User: The target is formiminotetrahydrofolate cyclodeaminase from Thermodesulfobacteriota, possibly just one domain of it, and the binder is an 89-residue minibinder.

Target sequence: MTQELQRNIDAFLKVLDANDFTTGGGTASCIAGSMAAGMVGMVAQLSRGKKDLLPAKVYEEMADQAKILQKQLFDGGAEDTLAFKKVSDAFNLPKFTDDEKAARSHAIQQGLEEAARVPMRNAQYCLAVHRLCIKLAEKYNTNCASDLYSAKMLAQTGIHGCLANVEINLPSIKDKDLVSELSGQVEEIKGKLNL

Starting binder: QLSGLTSDEKELQIPLIQLRMAMRQRAKELIRERRKENGDDDDGDSDINPDDVSQEEFASMSRNEKLLVLMAADDDEEDDEKELEELLQ

Backbone model:
């Protein structure tokens, strides 16, 4: 088992443990998005070769995209946990001299910026999964209707949870240009979901 | 820091600064509450310094509590008050 795969499994298991206070909703949201990607990929594969549906290659391409997104989101859960660990590690840096205080403050800000950028990237992956669900819903194997519905709901859960984790970090970030950029992206994605 | 922002970007800053000021106050309350629960004899001293939170205290906090402490520990209330005053003029 690769070290990367073990990291991802450990992040998932921590989400399941009510006594573990170290993971956040961002990790859980990525796992929801990863499950959504797996399920929409399955529905796409089960739509191939069916009478009165699209050519099989169309569904194969959707399944391939879903497979990429599934891995990106599964990795994203662990990345979310690790990004915040960097912030926690920076808090514990030395603060005895003015040079140490400045280096610590810089490290904290770099960690907080990453802790916002990671969930923003993961929200975009969840949105891509949601778009696959909507596109597939136009013409698909209707024997999978409940599976496609579940995938769509999980993708929406992932989007909302990832955006909440972007927003919770924004007040702590001193770079005003970055805050404005991320805030605009959050509002753009929220607008798309009200459709 | 406010220079270079568009008019729309400046409007976004007002609620963020207000939230940051509220979060700073909440961070001081949180630290006071946790120390009181642990039997510390802090007689209501309003000189809570979030930067003096120990590694042990910090490690026992939830992610949201850690964010409160981090924000308050690396913050200058005067800068926020100045920025808010400038934006509201």
């Amino acid at each position: 088992m690769t070290q990367e795969l073990q990291r991802n499994i450990d992040a998932f298991l921590k989400v399941l443990d009510a006594n573990d206070f170290t993971t956040g909703g961002g990790t859980a949201s990525c796992i929801a998005g990863s499950m959504a990607a797996g399920m929409v990929g399955m529905v796409a594969q089960l739509s191939r070769g069916k009478k009165d549906l699209l050519p099989a290659k169309v569904y194969e391409e959707m399944a391939d995209q879903a497979k990429i997104l599934q891995k990106q989101l599964f990795d994203g859960g662990a990345e979310d946990t690790l990004a915040f660990k960097k912030v926690s590690d920076a808090f514990n840096l030395p603060k005895f001299t003015d040079d140490e205080k400045a280096a610590r403050s810089h490290a904290i800000q770099q960690g907080l910026e990453e802790a916002a950028r990671v969930p923003m990237r993961n929200a975009q992956y969840c949105l891509a999964v949601h778009r696959l669900c909507i596109k597939l819903a136009e013409k698909y194997n209707t024997n999978c209707a409940s599976d496609l519905y579940s995938a769509k709901m999980l993708a929406q859960t992932g989007i909302h949870g990832c955006l909440a984790n972007v927003e919770i970090n924004l007040p702590s970030i001193k770079d005003k240009d970055l805050v404005s950029e991320l805030s605009g992206q959050v509002e753009e994605i929220k607008g798309k979901l009200n459709l | 820091q406010l220079s270079g922002l568009t008019s729309d970007e400046k409007e976004l800053q007002i609620p963020l600064i207000q939230l940051r000021m509220a979060m700073r106050q909440r961070a001081k309350e949180l630290i006071r509450e946790r120390r009181k629960e642990n039997g510390d004899d802090d007689d209501g001293d309003s000189d809570i310094n979030p930067d003096d939170v120990s590694q042990e205290e910090f490690a026992s906090m939830s992610r949201n509590e850690k964010l409160l402490v981090l924000m308050a520990a690396d913050d200058d209330e005067e800068d926020d008050e100045k920025e808010l005053e400038e934006l509201l003029q």

What is the site like?

Reply: It is mostly helical. The target offers a nonpolar patch at F84, V87 and F91, a stretch from I168 to S172 that includes P171, and charged residues such as D80, K95, R104 and K176. All structures and outcomes here are computed, and none is measured.

User: What does R20->Y do in the binder's first helix?

Reply: R20 lies against target P171 and hydrogen-bonds to its backbone, though it also sits near the like-charged K176. The mutant is predicted to diminish binding, so the starting design remains the current lead. The tyrosine version has no reliable placement on the target. Arginine's bond to the backbone probably outweighs any repulsion.

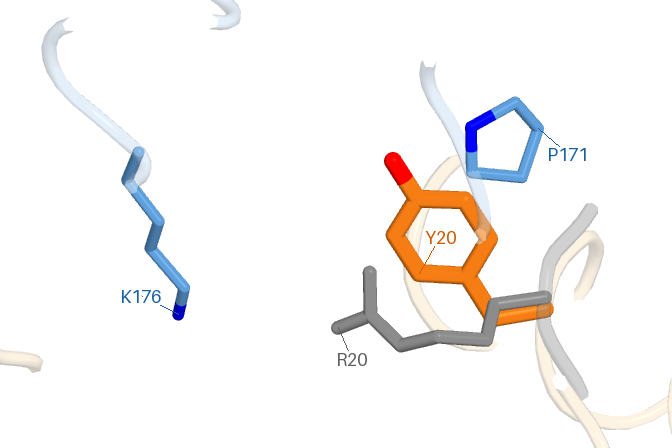
R20->Y beside target P171 and K176, with the old side chain gray, the new one orange and target residues blue. These views use one predicted model apiece and draw its polar contacts as dashes; a bond that most other predictions lack is treated as absent in the text.

User: And N64->F, in helix 3?

Reply: N64 touches target I168. Predicted binding is essentially unchanged, and the edit is not kept. The ring finds no stable partner, and binder D51 loses its salt bridge to target K95. A bigger nonpolar side chain seems to offer little here.

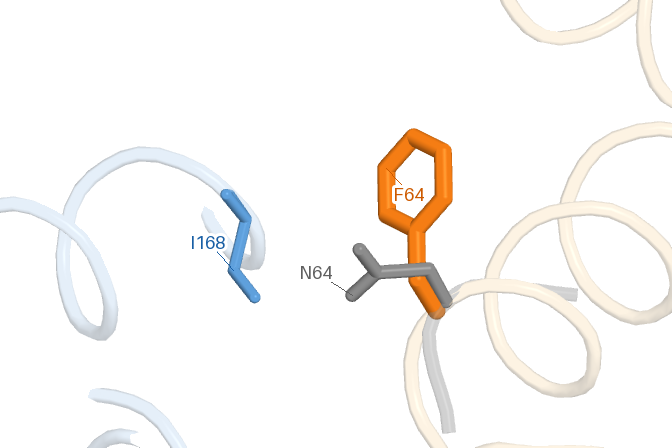
N64->F near target I168.

User: How about D51->F?

Reply: This loop aspartate forms salt bridges with target K95 and R104, and its backbone hydrogen-bonds to K95. The mutant is predicted to bind about as well, so the current lead stays. F51 makes a backbone hydrogen bond to R104, while binder L16 reaches target P171. The salt bridges may be worth little, as is common for exposed charge pairs.

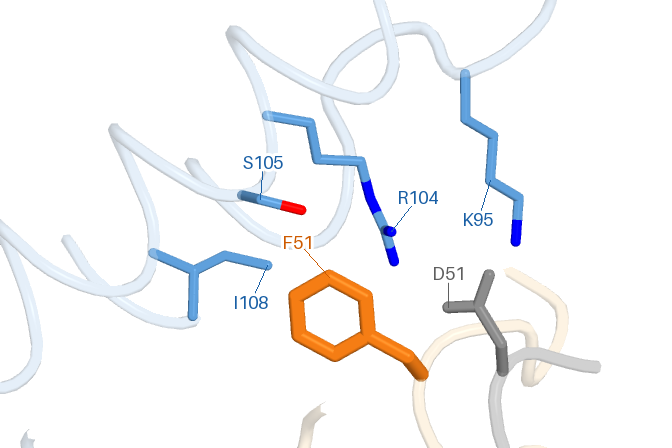
D51->F with target K95, R104, S105 and I108.

User: What about D51->Q?

Reply: It replaces the same charge-paired aspartate with a neutral amide. Predicted binding holds level, and D51 stays. Q51 keeps the backbone bond to K95. Binder L12 meets target S183, while binder V69 leaves target F91. The negative charge again looks dispensable.

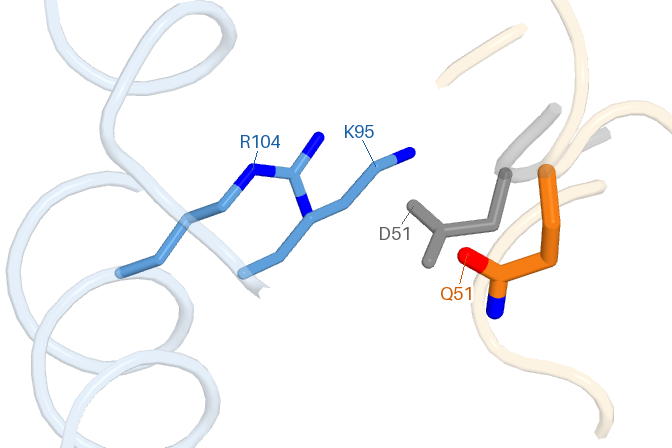
D51->Q with target K95 and R104.

User: What happens with Q1->G and D74->L together?

Reply: Both are in binder loops, with Q1 against target K176 and D74 salt-bridged to target K174. No real change in binding is predicted, and neither is kept. G1 only grazes K176, L74 settles against target I108, and binder L12 reaches S183. The new nonpolar contact might offset the lost charge pair.

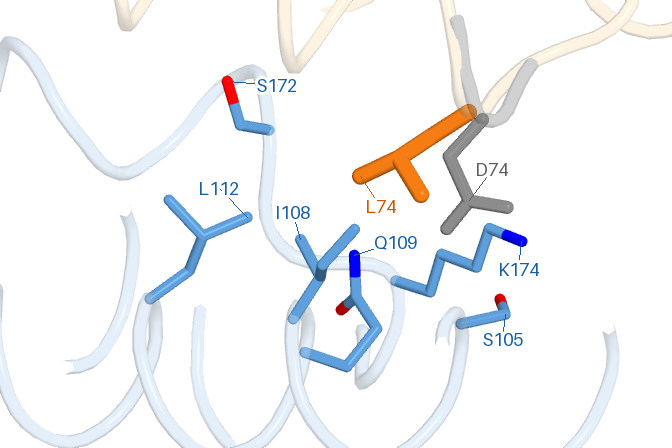
D74->L among target I108, L112, S172 and K174.

User: And A22->E with L67->Q?

Reply: A22, in helix 1, has no lasting target contact, while L67, in helix 3, touches target F84 and I168. The pair is predicted to boost binding and becomes the current lead. E22 also stays off the target, but Q67 keeps F84 and hydrogen-bonds to N169. Binder L12 gains target V179 and S183, and L16 gains L170, while M23 loses P171 and L70 loses I108. Glutamine may suit this partly polar spot, though neither edit is tested alone.

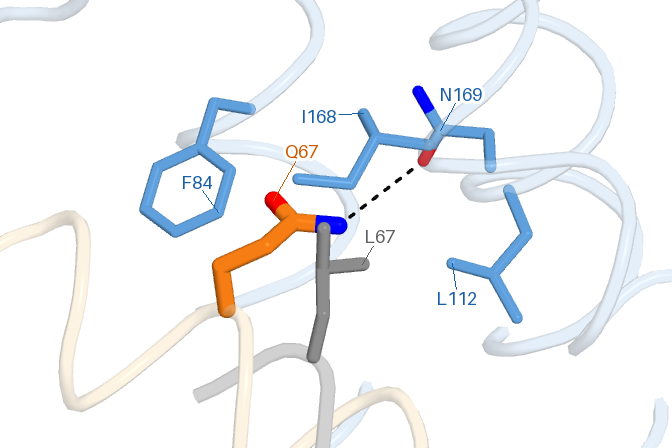
L67->Q with target F84, L112, I168 and N169.

User: What does M23->Y do?

Reply: In the current lead, this helix 1 methionine has no consistent hold on the target. Tyrosine is predicted to boost binding and is carried forward. Y23 rests against target P171, while binder D74 loses a contact with S105. Aromatic rings often stack well on proline, which could explain the gain.

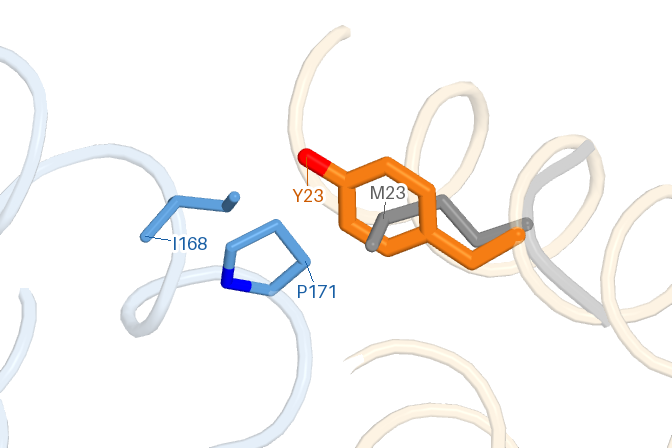
M23->Y beside target I168 and P171.

User: And L19->Q, a turn away?

Reply: L19 also leans on target P171. The prediction is a boost in binding, so Q19 joins the current lead. It still touches P171, and Y23 now hydrogen-bonds to the backbone of target I168. Binder L70 gains S88 and D74 regains S105, but the L12 contact with V179, the S62 contact with F21 and the Q67 bond to N169 are lost. The benefit may be indirect, through a better seated tyrosine.

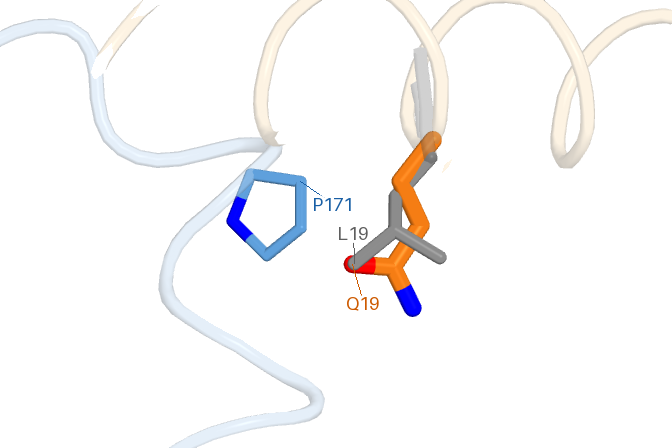
L19->Q beside target P171.

User: What about L70->V with M71->F, in helix 3?

Reply: L70 touches target F84, V87, S88 and F91. M71 touches I168, and its backbone hydrogen-bonds to S172. Together the edits are predicted to boost binding, and both enter the current lead. V70 keeps V87 and F91, while F71 spreads across L112, I168, N169 and S172 and retains the backbone bond. Binder Q55 stops nestling against N92, and D74 loses S105 and a backbone bond to K174. The ring plausibly fills its hollow better, with valine perhaps making room, but their effects cannot be separated.

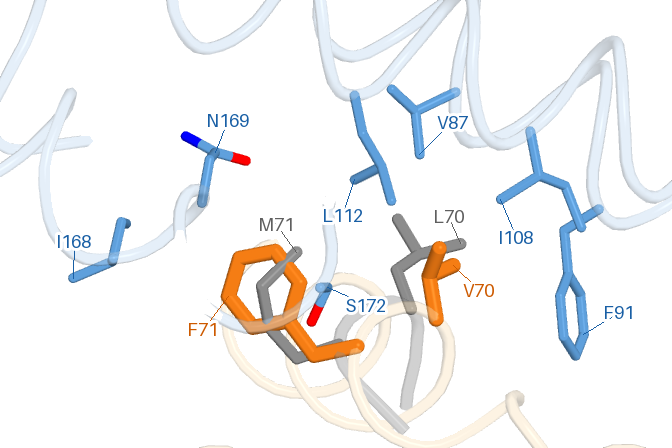
L70->V and M71->F among target V87, F91, L112, I168, N169 and S172.

User: How do D52->G and K66->Q fare?

Reply: Loop residue D52 only brushes target K95, and K66, in helix 3, lies along target F84. Binding is predicted to stay much the same, so neither is adopted. G52 still brushes K95, Q66 skims F84 and S88, and Q55 regains its close contact with N92. Lysine's contact with F84 seems to matter little.

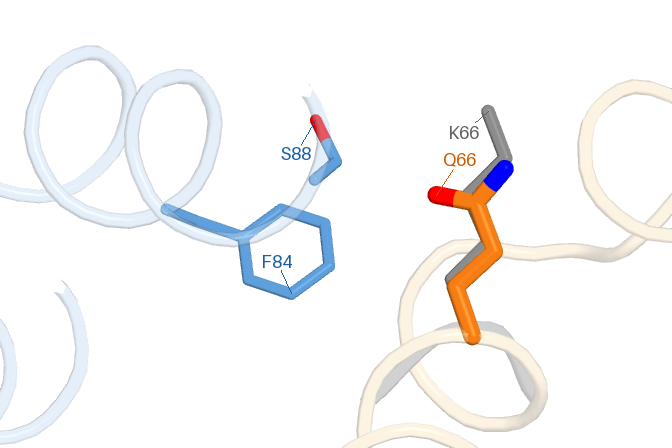
K66->Q near target F84 and S88.

User: And D51->R with R63->K?

Reply: D51 now has its backbone bond to K95 and a salt bridge to R104. R63, in helix 3, touches target T22 and F84, pairs with D80, and bonds backbone to backbone with F21. The mutant leaves predicted binding about where it was, and the current lead stands. R51 makes backbone bonds to K95 and R104, and K63 keeps the arginine's contacts while adding T23. Binder V53 gains a backbone bond to K95, and Q55 closes on N92. Reliance on the backbone may be why this loop tolerates charge reversal.

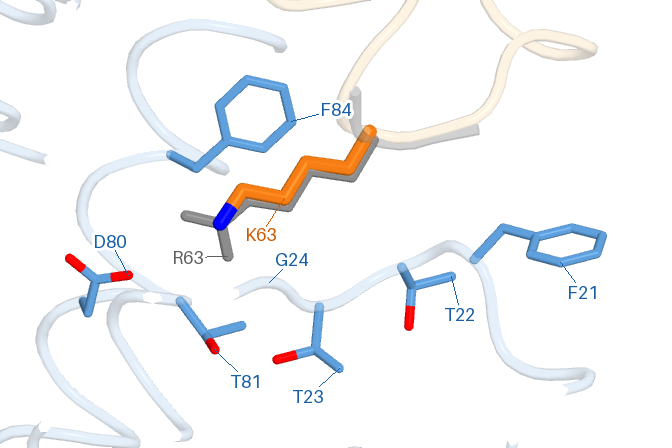
R63->K with target F21, T22, T23, D80 and F84.

User: What of R63->M with D74->G?

Reply: R63 has the contacts just described, including the D80 salt bridge, and D74 by now only grazes target K174. Predicted binding scarcely moves, and both edits are dropped. M63 lacks the salt bridge but keeps the F21 backbone bond and touches T22, T23 and F84. G74 makes no lasting contact. A long side chain may matter more than charge at position 63.

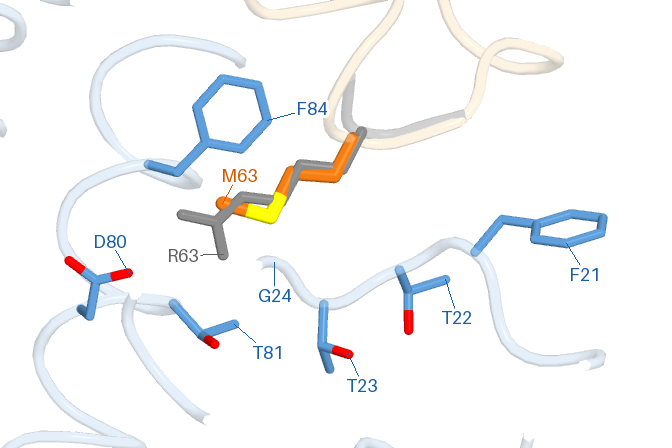
R63->M with target F21, T22, T23, D80 and F84.

User: And Y23->D with Q55->L?

Reply: Y23 covers target P171 and bonds to the I168 backbone, while Q55, in helix 2, bonds to the backbone of target N92. This pair is predicted to diminish binding and is set aside. D23 loses hold of the target, and L55 touches N92 without the hydrogen bond. Losing the ring is a likely cause, given the earlier gain from M23->Y, but Q55->L may contribute.

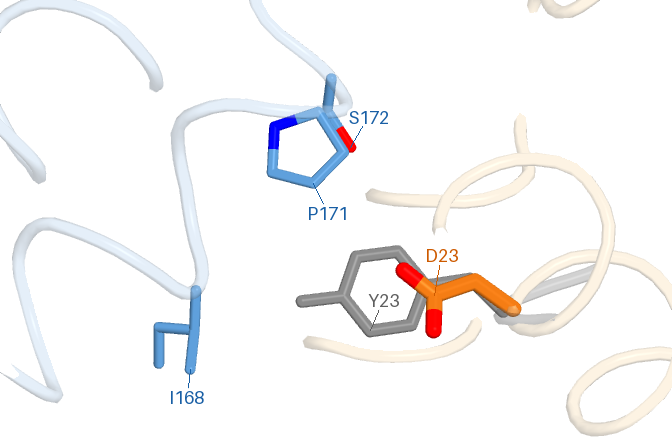
Y23->D near target I168, P171 and S172.

User: What does D52->G do alone?

Reply: D52 has only its faint contact with target K95. The predicted effect on binding is negligible, so the current lead is unchanged. Glycine brushes K95 too, suggesting that this side chain adds little.

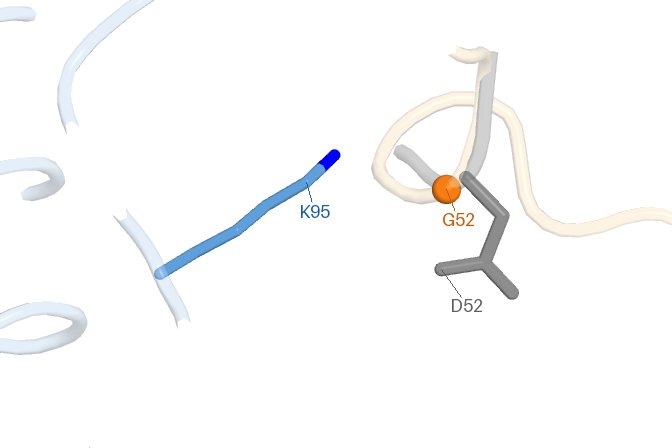
D52->G near target K95.

User: And R20->F with S62->V?

Reply: R20 still lies against target P171 and bonds to its backbone, and loop residue S62 touches target F21. The mutant is predicted to diminish binding sharply and is not kept. No trustworthy arrangement of the complex emerges, so new contacts cannot be read. Phenylalanine cannot donate arginine's hydrogen bond, and the result echoes R20->Y, though S62->V may share responsibility.

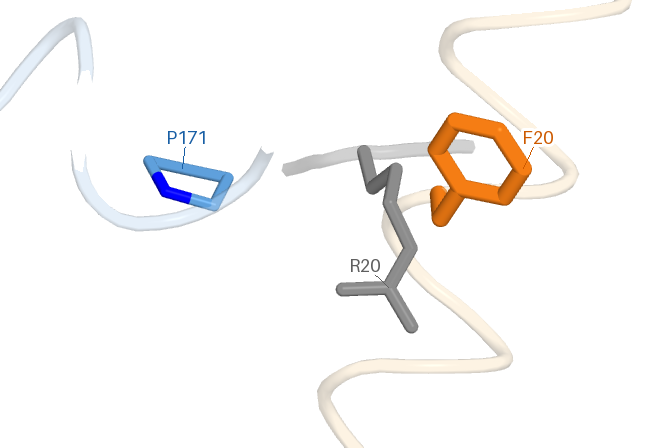
R20->F beside target P171, with the mutant laid onto the earlier design's pose.

User: Which design is best overall?

Reply: The current lead, carrying L19->Q, A22->E, M23->Y, L67->Q, L70->V and M71->F. It is predicted to bind far better than the start, with a confidently modelled interface.

Final binder: QLSGLTSDEKELQIPLIQQRMEYRQRAKELIRERRKENGDDDDGDSDINPDDVSQEEFASMSRNEKQLVVFAADDDEEDDEKELEELLQ

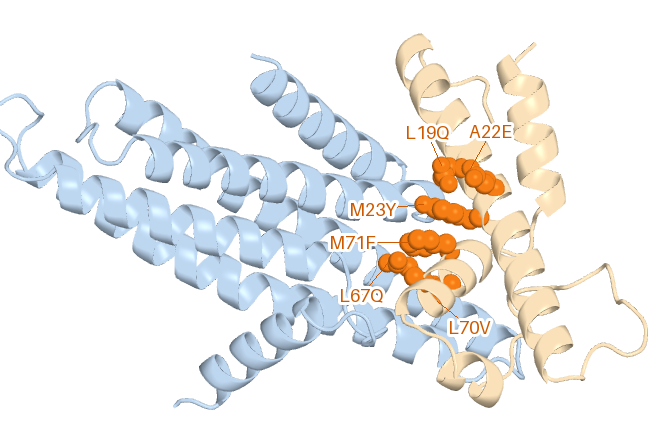
The final complex, with the target pale blue, the binder pale orange and side chains that differ from the start as orange spheres.

User: So what does this target want from a binder?

Reply: The predictions favor a helix that surrounds target P171. That means arginine at binder position 20 and tyrosine at 23, both hydrogen-bonding to exposed target backbone, with glutamine at 19 and L16 alongside.

On helix 3, they favor a compact valine at 70 against target V87 and F91, paired with phenylalanine at 71 against L112 and I168. Glutamine at 67, introduced with E22, sits against F84, and long side chains at 63 all reach T22 and F84. Binder F58, V69 and A73 also cover F91, though none is varied.

Charges at binder positions 51, 52, 63, 66 and 74 appear replaceable. The predictions argue against aromatic replacements for R20 and, less certainly, against a short acidic residue in place of Y23.